Target: HIT domain-containing protein from Cohaesibacter

Target sequence: MSQFTLDPQLGADSLPLLELDLCTLRVMNDATYPWILMVPKQAGLAELIDLSIEDQHRLTDEIRAVSTALQAVTKCDKLNVAALGNMVRQLHIHVIARFEGDAAWPGPVWGKVPAVAYDEMDGNALIADMKRAIMAEL

Starting nanobody (VHH), numbered sequentially along the chain: QVQLQESGGGLVQAGGSLRLSCAVSGITVSDNVMYWYRQAPGKQRELVAIILISGVRFYADSAKGRFTISRDNTKNTVYLQMDNLKPEDTAVYYCNAKVEGVHYWGQGTQVTVSS

Predicted starting complex, target first:
Amino acid sequence: MSQFTLDPQLGADSLPLLELDLCTLRVMNDATYPWILMVPKQAGLAELIDLSIEDQHRLTDEIRAVSTALQAVTKCDKLNVAALGNMVRQLHIHVIARFEGDAAWPGPVWGKVPAVAYDEMDGNALIADMKRAIMAEL
Amino acid sequence: QVQLQESGGGLVQAGGSLRLSCAVSGITVSDNVMYWYRQAPGKQRELVAIILISGVRFYADSAKGRFTISRDNTKNTVYLQMDNLKPEDTAVYYCNAKVEGVHYWGQGTQVTVSS
């Protein structure tokens, strides 16, 4: 009855990373930016406030773990954390490593350049690095 | 004490290739995230490529498919192989490392691509 299914567009645009208590984590398949997608594993969520208060706190804890890991792996200049639901309604959180001078700097990444898929070796290596770094934060 | 020195720039015809080198001292290239940036006259400096400690690489959209960042850990050197060069690639290219929140820059090497 409360069956969670990942939105097909989110699945198509990303690579599997790790399963946390609340969120399934994925790497956005755009090698322009190191970019993690977090999707809470509850059916029917569209907004952060659709989560119970307890799960909103849990979400914040998971965002911290992912953000800390992404910063450690990439040594980025800034993190961007965002939730934008106009195109894909299912609640999802972006955690993006930003570098001064990157393709969209200083603006948000949406609509700036076409996505560039990871080659298999680089994608797998990033996934392995991120798994290790996130697990160290839990 | 961190020092980065770029070399390998020059004048090349459109469609040609160049290989830039960045000799590094004071840090170990395999222990740090290493960067290539470029800056054309009158423009802001832009990121070209990154190589992470693990060897994972990221590229600007304009560089993907044409440029390759790499490193030689025994020579403590970072490279940028640039193929199929275009006039818009004309810029000073800088090697960079970010160590404990501080960016260290080389002096740059000029790349000029003529039509």

The structures were computed, and every effect on binding was inferred from them rather than measured.

## Step 1: M34L

M34L was predicted to leave the stability of the complex essentially unchanged. Neither methionine nor leucine at this CDR1 position made lasting contact with the target. The starting design remained the current lead.

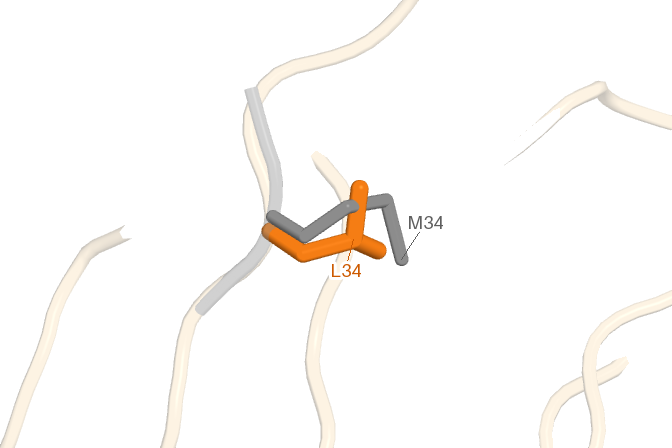
M34L, with no target residue near enough to draw; close-ups show old side chains in gray, new ones in orange and target residues in blue. In every panel, a dashed line is a polar contact in that particular model; some don't hold up in repeat predictions, and the text doesn't count them.

## Step 2: L52T/F58L

Together, L52T and F58L were predicted to destabilize the complex severely, and both were dropped. In CDR2, Leu52 had grazed the target's Val73 and Thr74, while Phe58 had rested against its Ala31, Pro34 and Tyr118. The variant could not be placed reliably. Both substitutions reduced nonpolar surface, a plausible cost, but their shares could not be separated.

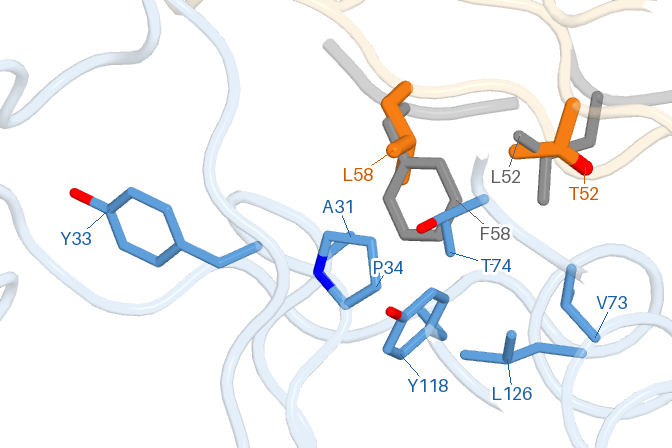
L52T/F58L with target residues including Val73, Thr74, Pro34 and Tyr118.

## Step 3: R57L

R57L was predicted to destabilize the complex and was not kept. Arg57 in CDR2 had formed salt bridges with the target's Asp119 and Asp122. The leucine variant had no dependable binding geometry, probably because an uncharged side chain cannot pair with these carboxylates.

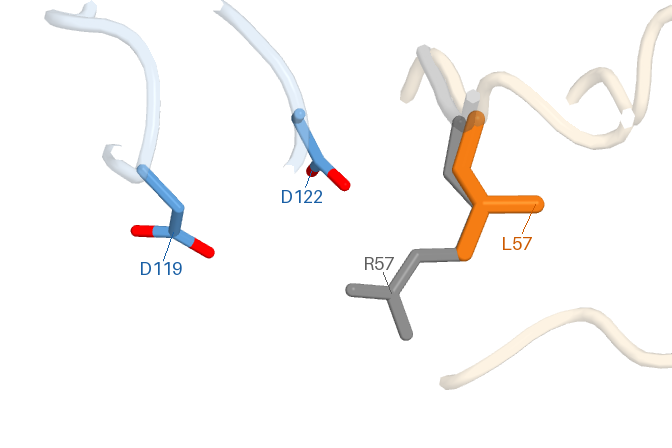
R57L beside the target's Asp119 and Asp122.

## Step 4: I50L/I53E

The CDR2 pair I50L/I53E was predicted to stabilize the complex and became the current lead. Leu50 lay against the target's Phe99, as isoleucine had. Ile53 had lacked a consistent partner, whereas Glu53 formed a salt bridge with the target's Lys75. That charge pair was an appealing explanation, although neither substitution was tested alone.

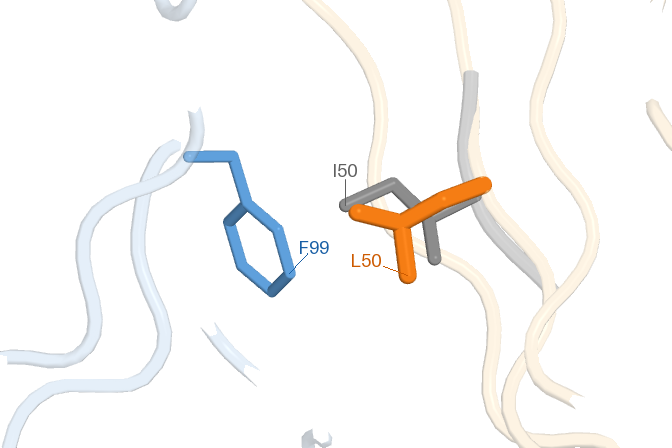
I50L next to the target's Phe99.

## Step 5: S54Y

A large predicted destabilization followed S54Y, which was discarded. Ser54 in CDR2 had hydrogen-bonded to the target's Asp129, and the tyrosine variant gave no trustworthy placement. Tyrosine also has a hydroxyl, but carries it much farther from the backbone, so the ring may have crowded a site suited to a short donor.

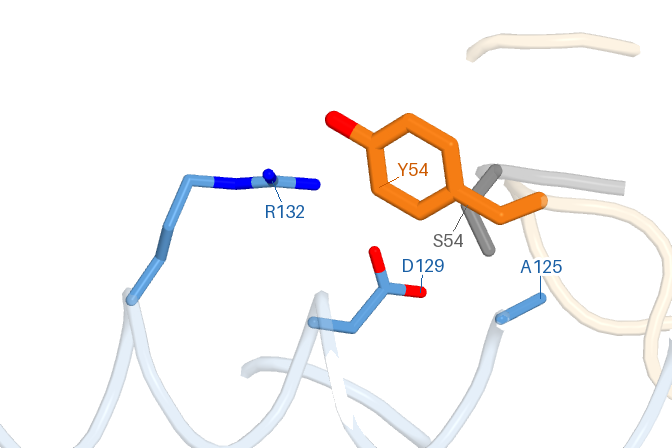
S54Y with the target's Ala125, Asp129 and Arg132.

## Step 6: L50I/F58Y

L50I/F58Y was predicted to destabilize the complex, so the current lead stood. The binder's residue 50 kept its contact with the target's Phe99. Phe58 in the current lead touched the target's Ala31, Tyr33, Pro34, Tyr118 and Leu126; Tyr58 gained a hydrogen bond to Tyr118 but lost Leu126. The bond may not have repaid the lost nonpolar contact, though L50I could also have contributed.

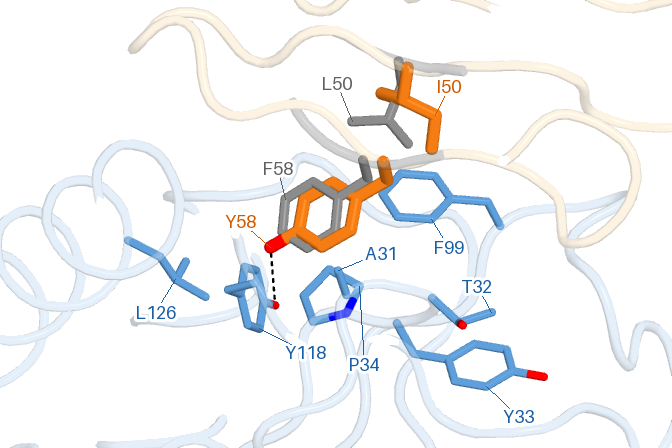
L50I/F58Y with target residues including Phe99, Pro34, Tyr118 and Leu126.

## Step 7: S54H/R57K

With S54H/R57K, the complex was predicted to be much less stable, and the pair was rejected. The binder's Ser54 had bonded to the target's Asp129, and Arg57 had bridged Asp119 and Asp122 while lying against the latter. No reliable arrangement emerged for the variant. Histidine may have been too bulky, and lysine, though positive, lacks the broad guanidinium group that helps arginine span two carboxylates. Either could have been responsible.

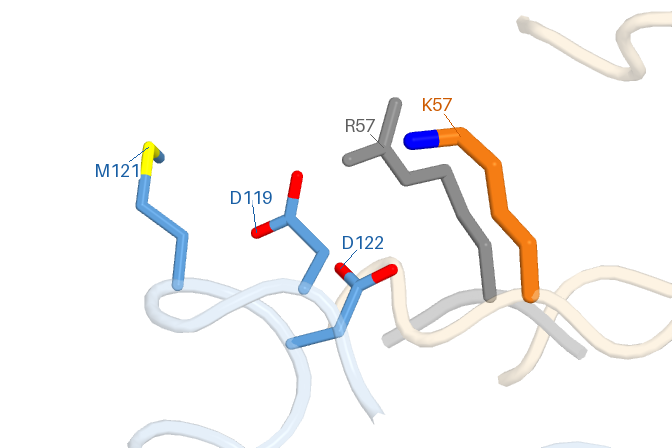
R57K near the target's Asp119, Met121 and Asp122.

## Step 8: L52T

On its own, L52T was predicted to destabilize the complex and was set aside. The binder's Leu52 sat against the target's Thr74 in the current lead, whereas Thr52 only brushed Val73. The shorter, more polar side chain apparently could not cover the same surface, which may also explain part of the loss in step 2.

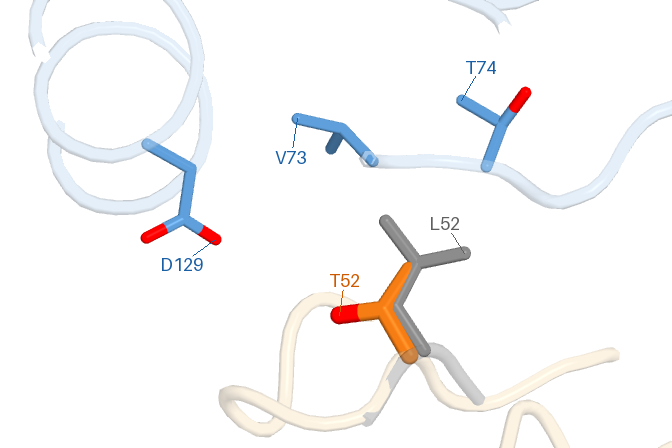
L52T with the target's Val73, Thr74 and Asp129.

## Step 9: V56L/R57K

V56L/R57K was predicted to destabilize the complex sharply and was not carried forward. Val56 in CDR2 had nestled against the helical target residues Ala125 and Leu126, next to the salt bridges of Arg57. The variant's position was too uncertain to assign contacts. Lys57 had now appeared in two heavy losses, but the longer Leu56 might equally have disturbed the fit.

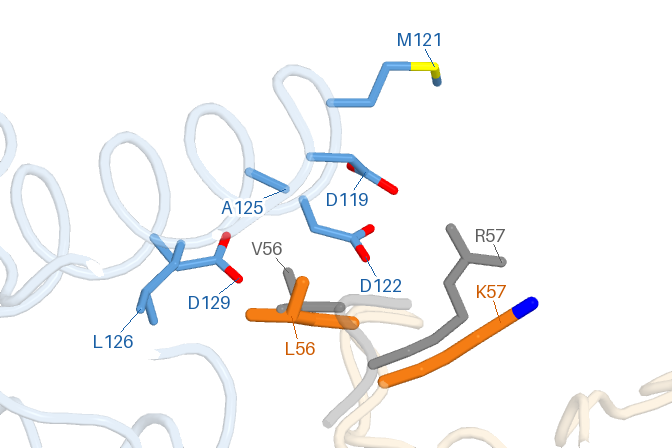
V56L/R57K with target residues including Asp119, Asp122, Ala125 and Leu126.

## Step 10: Y35H

Y35H was predicted to stabilize the complex and joined I50L/I53E in the current lead. Tyr35 in CDR1 had leaned on the target's Phe99, which His35 touched only lightly. The contacts did not account for the gain, though a smaller ring may have let neighboring residues settle more easily.

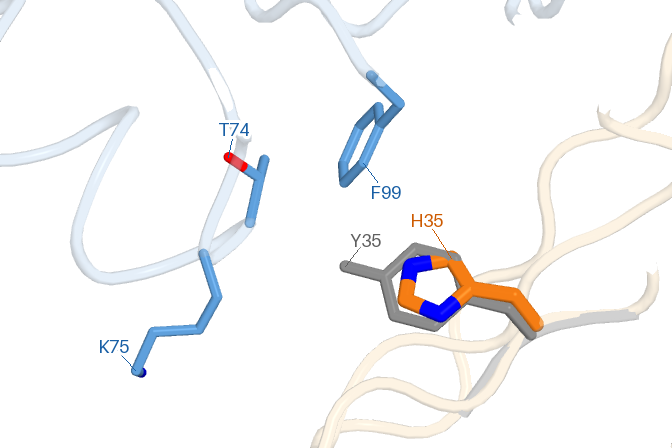
Y35H with the target's Thr74, Lys75 and Phe99.

## Step 11: M34L/L50N

The combination M34L/L50N was predicted to stabilize the complex, and both substitutions entered the current lead. The binder's residue 34 still had no regular target partner, and Asn50 only skimmed the target's Phe99, against which Leu50 had rested. M34L had been neutral in step 1, pointing tentatively to L50N, although the background had since changed. No new contact explained the improvement.

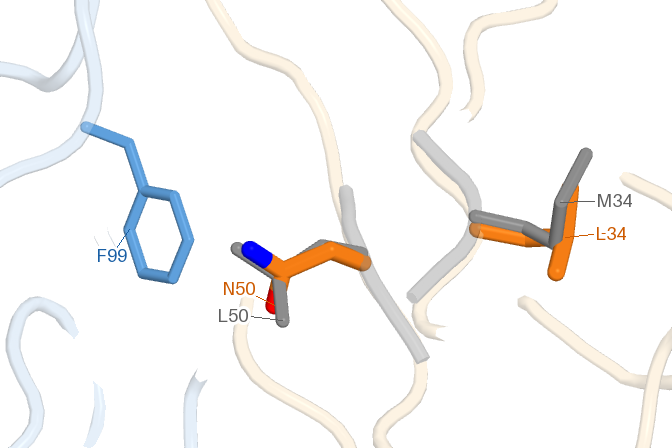
M34L/L50N with the target's Phe99.

## Step 12: G55S/Y59A

Predicted stability fell with G55S/Y59A, and the current lead was retained. Both CDR2 positions made only marginal contacts before and after: residue 55 with the target's Asp122, and residue 59 with its Ala31 and Thr32. The contacts therefore offered no explanation. Glycine's backbone freedom or tyrosine's support of the nanobody fold may have mattered.

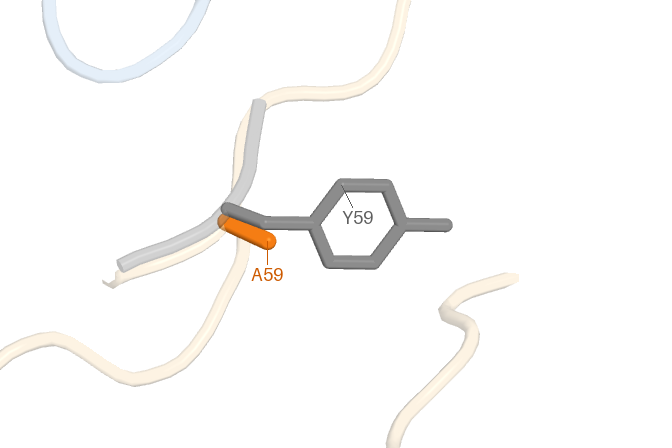
Y59A, with no target residue within drawing range.

## Step 13: N50I/V56I

N50I/V56I was predicted to destabilize the complex greatly and was abandoned. The binder's Ile50 restored fuller contact with the target's Phe99, and Ile56 added Asp122 to the Ala125 and Leu126 contacts of valine. More contact was thus no guarantee of a better design. Extra nonpolar bulk beside Asp122 may have interfered with its pairing with the binder's Arg57, but neither substitution was isolated.

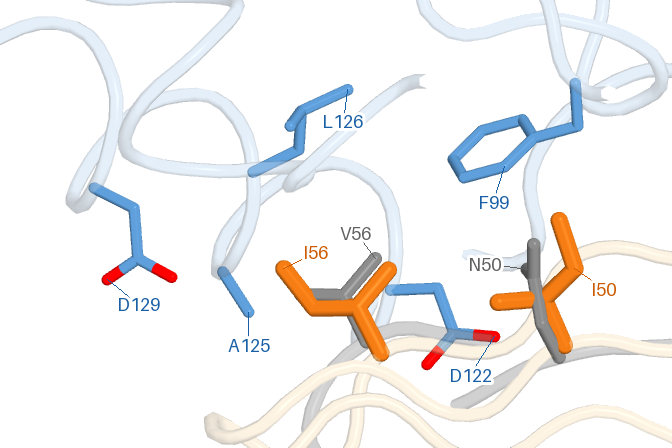
N50I/V56I with target residues including Phe99, Asp122, Ala125 and Leu126.

## Step 14: L52I/V56F

For L52I/V56F the prediction was a steep loss of stability, leaving the current lead in place. The binder's Leu52 had contacted the target's Thr74, and Val56 its Ala125 and Leu126; the variant could not be docked convincingly. Every enlargement of residue 56 had accompanied a large loss, suggesting limited room against the helix, though always alongside another substitution. Here, isoleucine's branching near the backbone could also have spoiled the Thr74 contact.

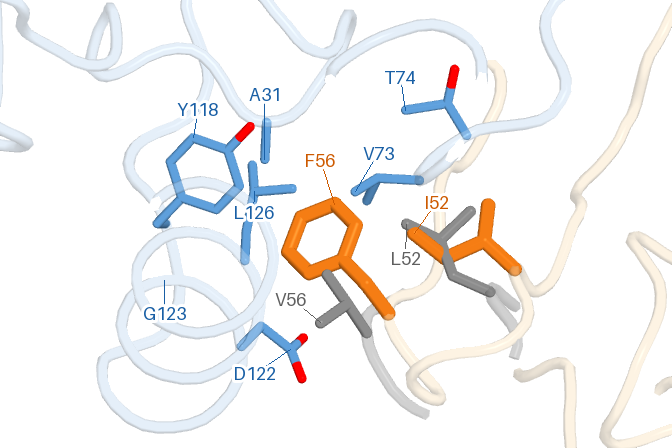
L52I/V56F with target residues including Val73, Thr74, Asp122 and Leu126.

## Step 15: F58Y

F58Y alone was predicted to destabilize the complex drastically and was not adopted. The binder's Phe58 had fitted against the target's Ala31, Tyr33, Pro34 and Tyr118, whereas the tyrosine variant had no well-defined placement. The added hydroxyl probably suited this largely nonpolar patch poorly. Even in step 6, where it found a hydrogen bond in a different background, the design had lost ground.

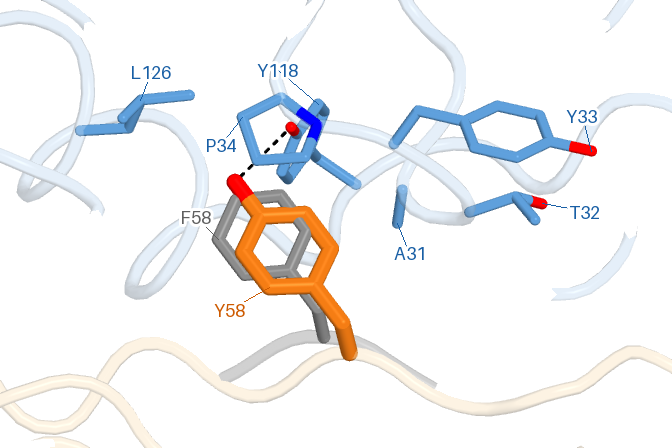
F58Y with target residues including Ala31, Tyr33, Pro34 and Tyr118.

## The resulting design

The best design came from step 11 and differed from the start by M34L/Y35H/I50N/I53E. Its complex was predicted to be far more stable than the original, with moderate confidence in the modelled interface.

Final sequence: QVQLQESGGGLVQAGGSLRLSCAVSGITVSDNVLHWYRQAPGKQRELVANILESGVRFYADSAKGRFTISRDNTKNTVYLQMDNLKPEDTAVYYCNAKVEGVHYWGQGTQVTVSS

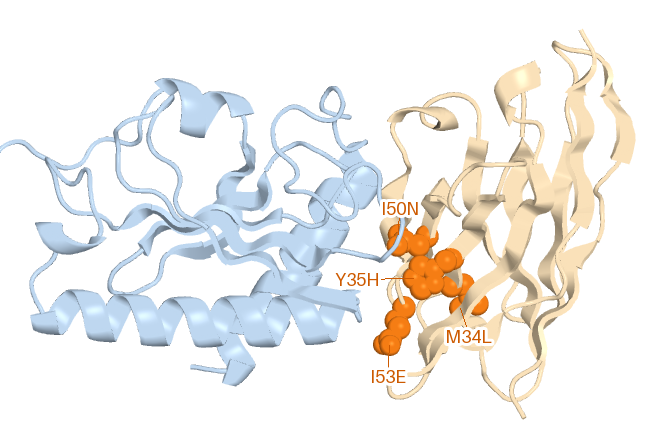
The whole final complex, with the target in pale blue, the binder in pale orange and side chains that differ from the start as orange spheres.

## What the predictions favored

The predictions favored a closely fitted CDR2. On its nonpolar side, they preferred leucine at 52 against the target's Thr74, compact valine at 56 against Ala125 and Leu126, and phenylalanine at 58 against Ala31, Tyr33, Pro34 and Tyr118. On its polar side, they preferred a short hydrogen-bond donor at 54 for the target's Asp129 and arginine at 57 for Asp119 and Asp122. Glutamate at 53, paired with the target's Lys75, arrived in a gain shared with another substitution.

Near the target's Phe99, the smaller, polar His35 and Asn50 of the binder were favored, with firmer evidence for histidine, which did rest against Phe99 in the final model.

Other binder contacts persisted but went untested. Val33 met the target's Lys75, framework Tyr37 and Leu47 held the loop from Phe99 to Asp102, and Asp61 and Lys64 touched Val113 and Val116. In CDR3, Lys98 and His103 engaged the target's Asp77.

The predictions argued against threonine at binder position 52, a bulky ring at 54, loss of charge at 57 and an added hydroxyl at 58. On evidence from paired substitutions only, they also discouraged enlarging Val56, using lysine at 57 or leucine at 58, and replacing Gly55 and Tyr59 together.